# Replacements in a minibinder against ribosomal protein bS6

The target is small ribosomal subunit protein bS6 from Candidatus Schekmanbacteria.

Target sequence: MKPYEILYIVRPDIDENTIEEKILTKVNQVVEKHNGEILKTEKWGLRKLAYNIKKHEDGYYILYQIKGNPALVTELERNFKINESILRFMTISLKEKDLKKNIAVVELPKEDEI

Starting binder sequence: SRYSRDRTFALQMLGMTEATFSRFSSRSLRERAEAARALLAAGVSNADELRRIYRAIERVRRRRAQ

Folding the sequences together gives this model.
């Protein structure tokens, strides 16, 4: 069991009830299926995108920290790939010591477009 | 913090092309290159894509330095 961080962007037109009922519930089910553990869930909320993704100017950011095996991560990423509500996702390998840090959300500066 | 910034930049950059990066300021390109390098060092599932992105950013930066 290794710690992972999963960061993803949900379409801005998906309401929070749908996020809870469909996206977060599915993540929880996959984690439980593989005997993993959810360590932290952070909803960073709607944020402006540097460039439009599929014509969206905003995205809803969610961070998960989990413990699991590689099979868990593979299945989660497969589920994200087929989910039309997920614009982007990324899995990051963590070290155990990284789990003790608080994560501060910083608002991104506006990009220069010239 | 760099932790949150680097992750947000890397995630937003997925799928971007060199043409898109050509529109960024030199400061924004440097910060994005730093973010890609930081996440590659940490270990990410999208490592091949981030390497492509890092190389695309560096090509734009090299052209501007000429």
């Amino acid at each position: 069991m290794k710690p992972y961080e999963i960061l993803y962007i949900v379409r801005p037109d998906i309401d929070e009830n749908t996020i809870e009922e469909k996206i977060l519930t599915k993540v929880n089910q996959v984690v439980e299926k593989h005997n993993g553990e959810i360590l932290k869930t952070e909803k960073w909320g709607l944020r402006k995108l540097a460039y439009n993704i599929k014509k969206h100017e905003d995205g809803y950011y969610i961070l998960y920290q989990i413990k699991g095996n590689p099979a868990l991560v593979t299945e989660l990423e497969r589920n994200f790939k087929i989910n039309e509500s997920i614009l982007r996702f990324m899995t990051i390998s963590l070290k155990e010591k990284d789990l003790k840090k608080n994560i501060a959300v910083v608002e991104l500066p506006k990009e220069d477009e010239i | 913090s760099r932790y949150s910034r680097d992750r947000t930049f890397a995630l937003q950059m997925l799928g971007m092309t060199e043409a898109t990066f050509s529109r960024f300021s030199s400061r924004s390109l440097r910060e994005r290159a730093e973010a890609a390098r930081a996440l590659l060092a940490a270990g990410v599932s999208n490592a091949d894509e981030l390497r492509r992105i890092y190389r695309a950013i560096e090509r734009v930066r090299r052209r501007r330095a000429q």

All structures and effects come from comparing computed models of the complex, and none is measured.

## L14A/R27H/R32D

When L14A/R27H/R32D is introduced, the predicted complex is much weaker. In the starting binder, L14 rests against target R88 and M90, while R27 and R32 make little or no contact. The mutant cannot be placed reliably. Lost leucine packing is a plausible cause, but so is the altered charge.

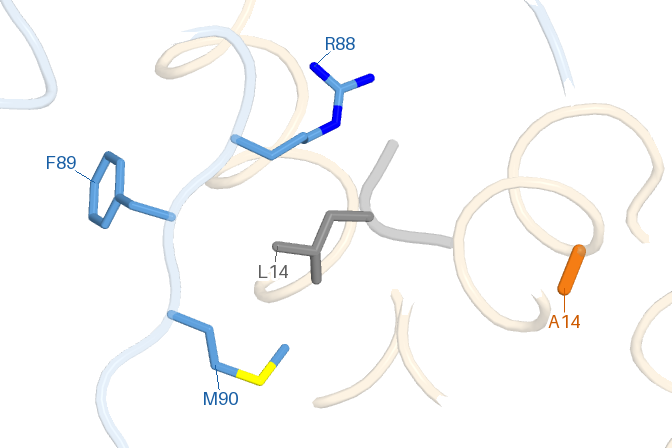
L14A overlaid on the parent pose near target R88, F89 and M90, with the old side chain gray, the new one orange and target residues blue. Only one of the repeated predictions is pictured each time, with dashes for its possible hydrogen bonds; a bond that most other predictions lack is treated as absent in the text.

## F24Y

F24Y sharply reduces predicted binding relative to the parent sequence, the best design so far. Binder F24 lies against target Y51, and the mutant has no dependable pose. The added hydroxyl may be hard to accommodate in this background.

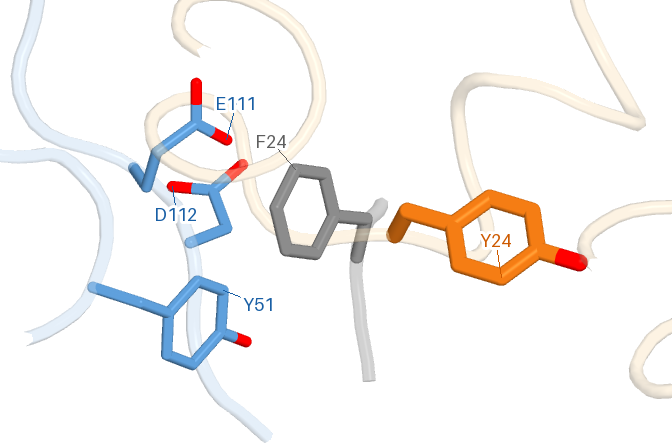
F24Y overlaid on the parent pose, with target Y51, E111 and D112.

## R5L

The predicted outcome for R5L is a gain. In the binder's first helix, R5 only grazes target L108, whereas leucine packs against target V106. This nonpolar pairing may outweigh the packing lost elsewhere, at target E5 and M90. R5L enters the parent sequence.

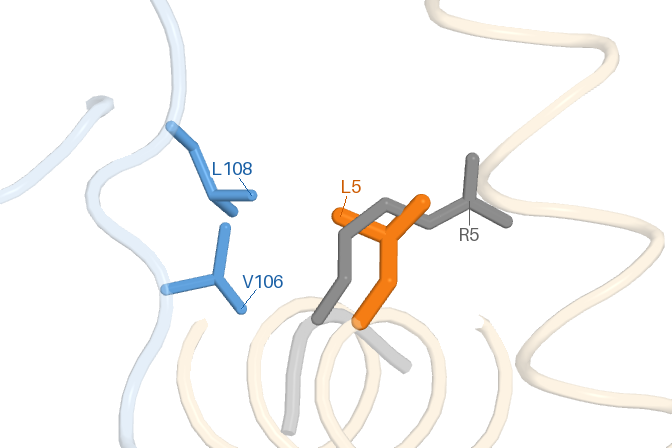
R5L with target V106 and L108.

## A10F/R32N/L39H

With A10F/R32N/L39H, modelled binding deteriorates severely. In the parent sequence, A10 contacts target M90, L39 contacts target I92, and R32 forms a salt bridge with target E111. No reliable pose emerges, so crowding by phenylalanine, the polarity of histidine and the lost charge pair all remain possible causes.

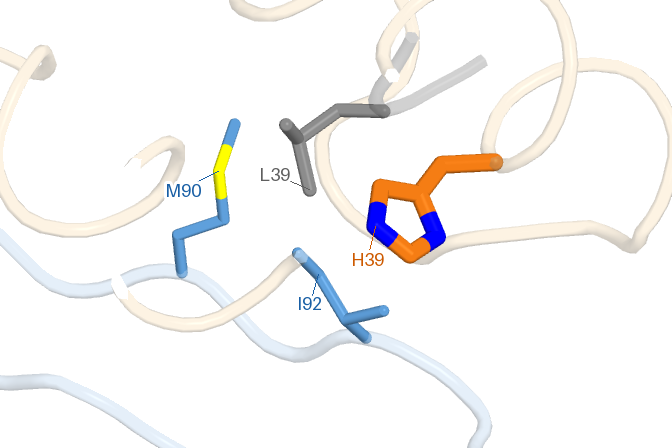
L39H with target M90 and I92.

## F9L

Following F9L, the target is expected to be bound far less well. Binder F9 leans on target L108, and the mutant finds no convincing placement. The smaller leucine may fail to reproduce that contact.

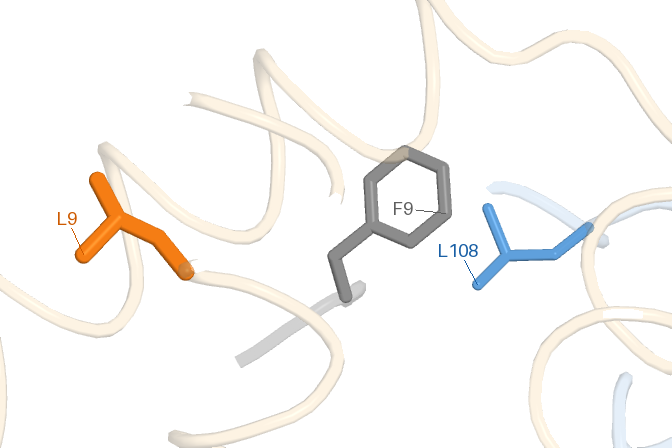
F9L overlaid on the parent pose, with target L108.

## S4R/L5R/D6Y

When S4R/L5R/D6Y is introduced, the predicted complex is tighter. Binder S4 hydrogen-bonds to the backbone of target A104. The longer R4 instead reaches the backbone of target D98 and packs against target I103, despite the nearby positive charge of target K101. Binder Y3 also changes partners, engaging target E5 and I92.

Neither the restored R5 nor the new Y6 makes steady contact, which suggests, without isolating it, a benefit around binder positions 3 and 4. This mutant becomes the parent sequence, undoing R5L.

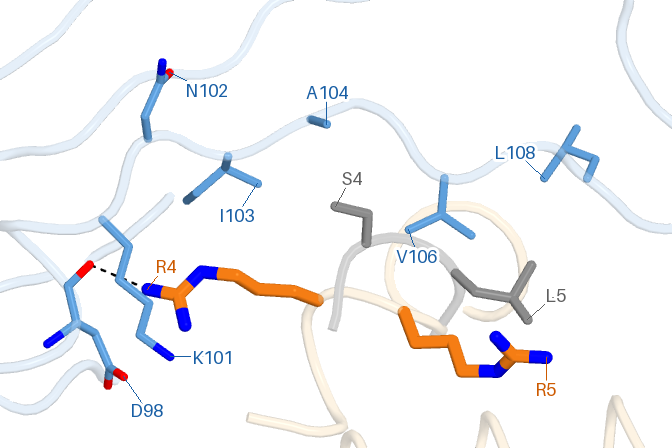
S4R/L5R with target D98, K101, I103, A104 and V106.

## Q12A/F24Y/N46M

Q12A/F24Y/N46M greatly reduces predicted binding. Binder Q12 hydrogen-bonds to target Y61 and the A50 backbone, and binder N46 to the backbone of target F89. Alanine and methionine side chains cannot donate such bonds. However, the mutant's pose is uncertain, and F24Y was already harmful alone.

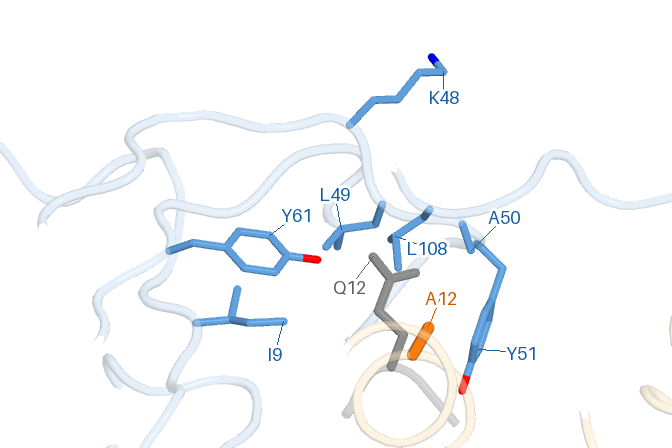
Q12A with target L49, A50 and Y61.

## R4S/F24M/S45N

The computed outcome for R4S/F24M/S45N is a large loss. The binder shifts, with S4 no longer reaching target D98 and M24 leaving target Y51. Binder N45 keeps the backbone pairing with target T91 but lacks serine's hydrogen bond to target E77. Several separate attachment points thus appear to loosen together.

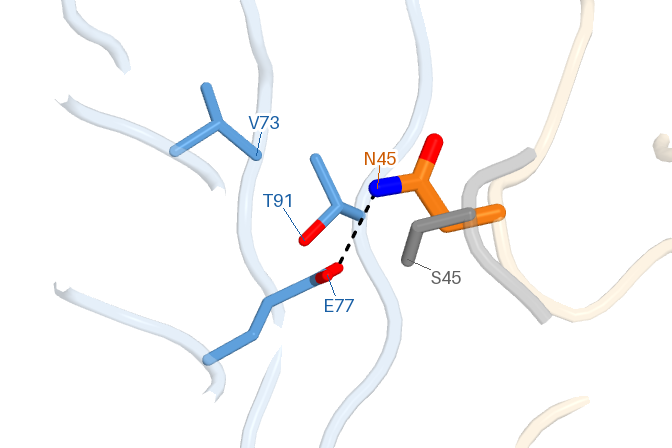
S45N with target V73, E77 and T91.

## G43Q

Following G43Q, the target is predicted to be bound far more weakly. Binder G43 sits in a loop and forms a main-chain hydrogen bond with target S93. The mutant has no trustworthy pose, perhaps because this loop needs a backbone geometry most accessible to glycine.

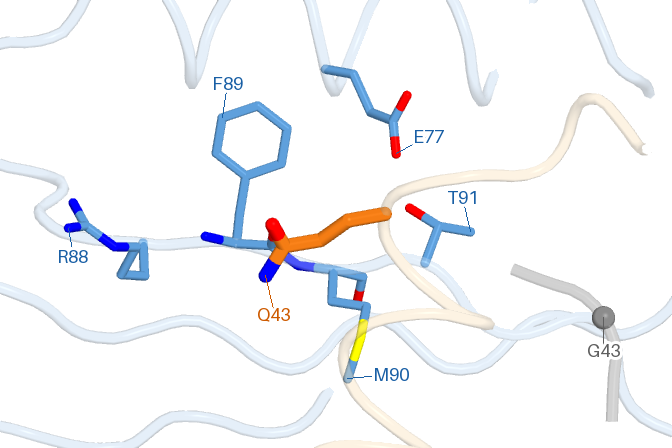
G43Q overlaid on the parent pose, with target E77, M90 and T91.

## R7I/F9L/S45F

With R7I/F9L/S45F, modelled binding falls steeply. Binder R7 forms a salt bridge with target E5, and binder S45 a hydrogen bond with target E77, while F9 now has no steady contact. The nonpolar replacements can supply neither polar interaction, which may explain why no clear pose is found.

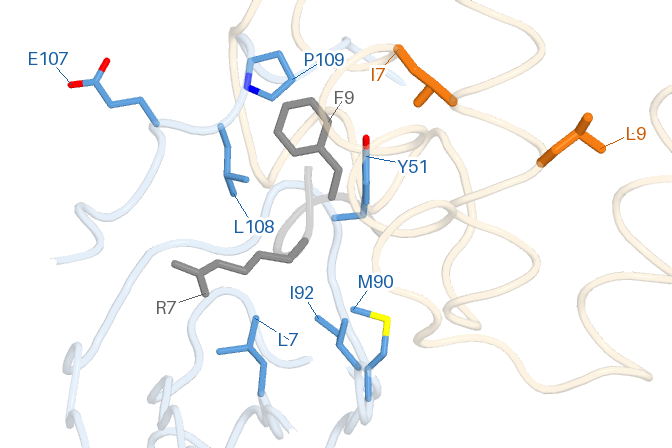
R7I/F9L overlaid on the parent pose, with target L7, M90, I92 and L108.

## F9L/F24Y/S26D

When F9L/F24Y/S26D is introduced, the predicted complex is tighter. Binder L9 and D26 make no steady contact, and Y24 leaves target Y51 and merely brushes target A50. The backbone of binder L14 gains a hydrogen bond to target Y51.

These contacts do not fully explain the gain. F9L and F24Y were each very harmful alone in earlier parents, so their effects seem to depend on the surrounding sequence. All three replacements are carried forward.

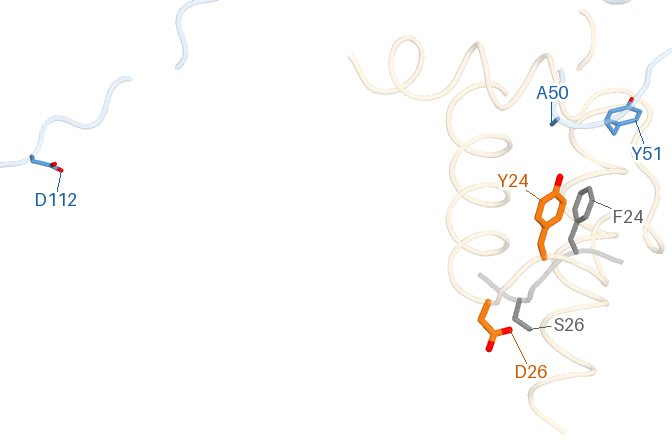
F24Y/S26D with target A50, Y51 and D112.

## Y3F/R4M/M16S

Y3F/R4M/M16S strongly reduces predicted binding. Binder Y3 hydrogen-bonds to target E5 and nestles against target I92, L94 and D98. F3 holds none of these contacts, suggesting that the hydroxyl helps position the ring. The other replacements may also contribute: binder M4 moves from target D98 to I103 and A104, and binder S16 trades packing against target Y51 for a hydrogen bond.

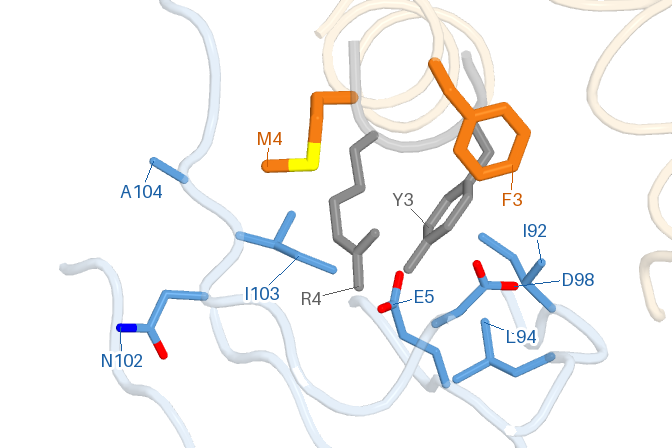
Y3F/R4M with target E5, I92, L94, D98 and I103.

## L11D/M16E/A42E

The predicted outcome for L11D/M16E/A42E is a large loss. Binder L11 fills a mostly hydrophobic site formed by target L7, Y8, I9, Y61, R88, F89 and M90, where burying a carboxylate is probably costly. Binder M16, against target Y51, and binder A42, at the interface edge, also become charged, and the mutant cannot be positioned with confidence.

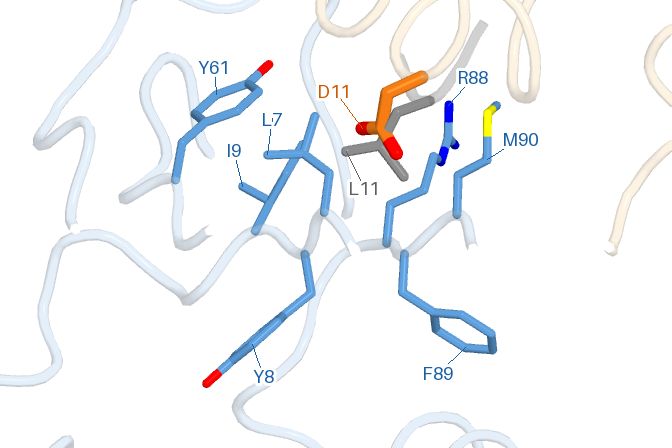
L11D with target L7, I9, Y61, F89 and M90.

## R4S/L9Y/Y24F

With R4S/L9Y/Y24F, modelled binding deteriorates greatly. Binder S4 loses arginine's bond to target D98, and binder Y3 and T8 lose packing. Binder F24 now meets target E111 rather than Y51, while Y9 only skims target P109. These new contacts apparently do not compensate for a looser first helix.

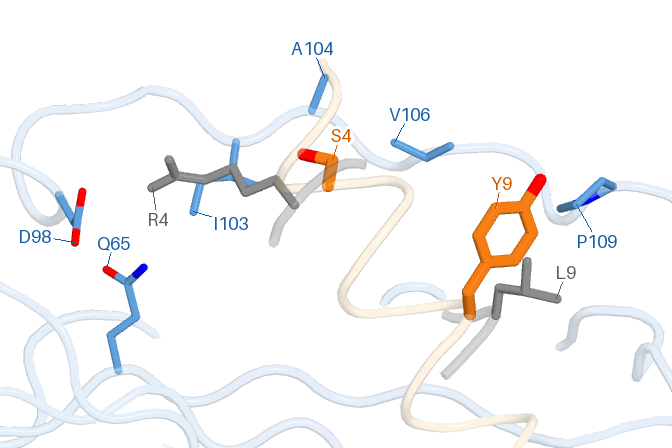
R4S/L9Y with target D98, I103, V106 and P109.

## R4Y/L11V/L50I

Following R4Y/L11V/L50I, the target is expected to be bound much less well. Binder V11 stays in the hydrophobic site but no longer reaches target Y8 or Y61, so the shorter side chain may underfill it. In addition, binder Y4 exchanges target D98 for I103, binder I50 makes no steady contact, and binder G43 loses its bond to target S93.

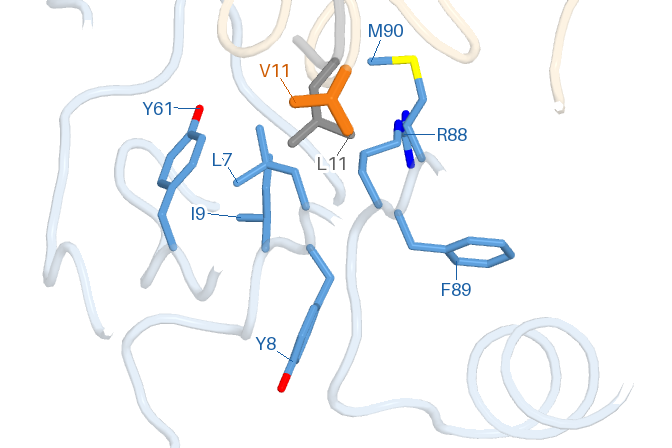
L11V with target L7, Y8, I9, Y61 and M90.

## R7M/N46Y/L50F

R7M/N46Y/L50F reduces predicted binding. Packing broadens: binder M7 gains target I6, M90 and I92 while leaving W44, Y46 adds target F89, and F50 settles against target M90. However, the salt bridge to target E5 disappears, along with the hydrogen bonds from binder Y3 and R4. The added packing and new bonds from binder S1 to target E5 seem insufficient substitutes.

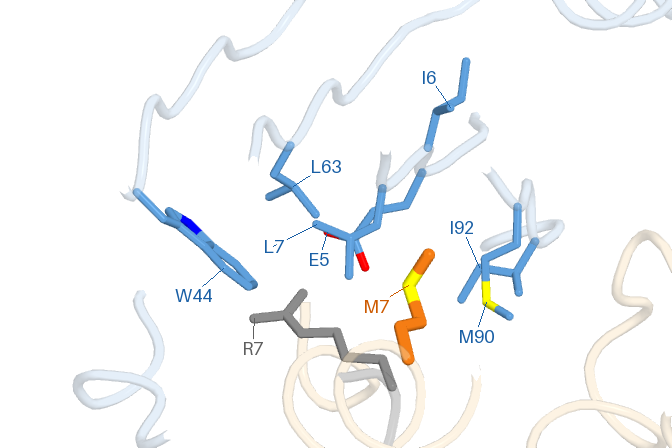
R7M with target E5, I6, L7, W44, M90 and I92.

## S1L/R4A/R7H

The computed outcome for S1L/R4A/R7H is a loss. Binder H7 hydrogen-bonds to target E5 and the M90 backbone but forms no salt bridge. Binder A4 loses target D98, binder Y3 loses target E5, and L1 has no steady partner. Again, the parent's polar contacts appear difficult to replace.

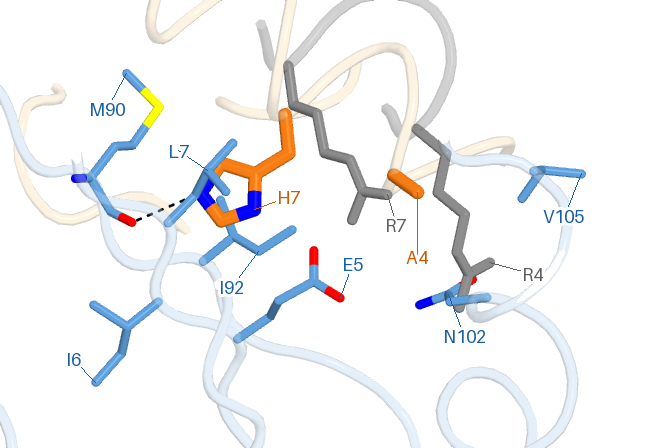
R4A/R7H with target E5, L7, M90 and I92.

## Y3V/Q12D/V44L

With Y3V/Q12D/V44L, modelled binding declines. Of tyrosine's partners, binder V3 retains only target I92. Binder D12 still bonds to target Y61 but not to the K48 backbone, plausibly because aspartate is shorter and lacks an amide donor. Binder L44 leaves target M90 and I92 for target Y4. Any of these changes could contribute.

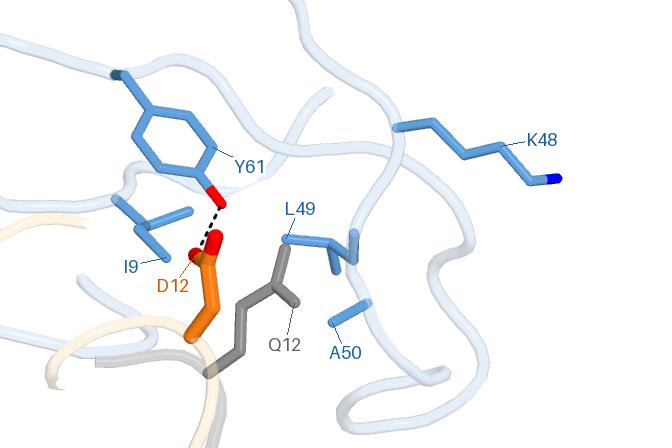
Q12D with target K48, A50 and Y61.

## Final design and target preferences

The best design is the F9L/F24Y/S26D mutant, which differs from the start by S4R/D6Y/F9L/F24Y/S26D. It is predicted to bind far better than the starting binder, with a confidently modelled interface.

Final binder sequence: SRYRRYRTLALQMLGMTEATFSRYSDRSLRERAEAARALLAAGVSNADELRRIYRAIERVRRRRAQ

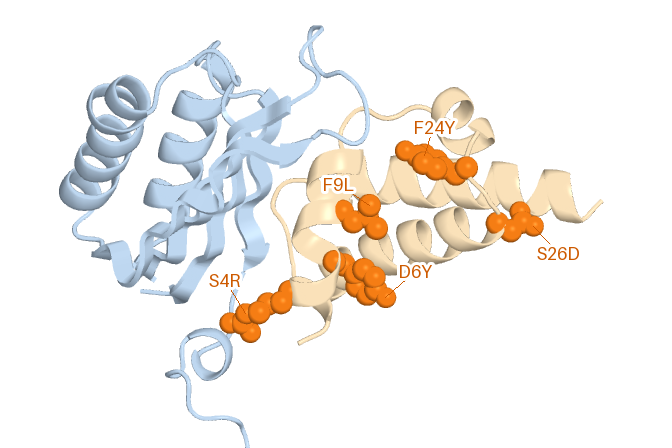
The final complex, with the target pale blue, the binder pale orange and side chains that differ from the start as orange spheres.

The predictions favor a first binder helix with leucine at position 11, filling the hydrophobic site on the target's strands. Around it they favor specific polar partners: binder Y3 and R7 for target E5, binder R4 for the backbone of target D98, and binder Q12 for target Y61 and the nearby loop backbone. Binder T8, L14 and M16 add packing against target Y61, R88 and Y51, respectively.

In a second patch, the models favor nonpolar binder L39 and V44 over target M90 and I92, glycine at binder position 43 beside target S93, and serine at binder position 45 bridging target E77 and T91. Apart from G43, these preferences rest on contacts and combined replacements rather than single ones.

The predictions argue against charging or shortening binder L11, replacing the loop glycine, or trading the polar contacts for nonpolar bulk. Binder positions 9 and 24 appear to depend on context, so replacements there are best reassessed in each new parent sequence.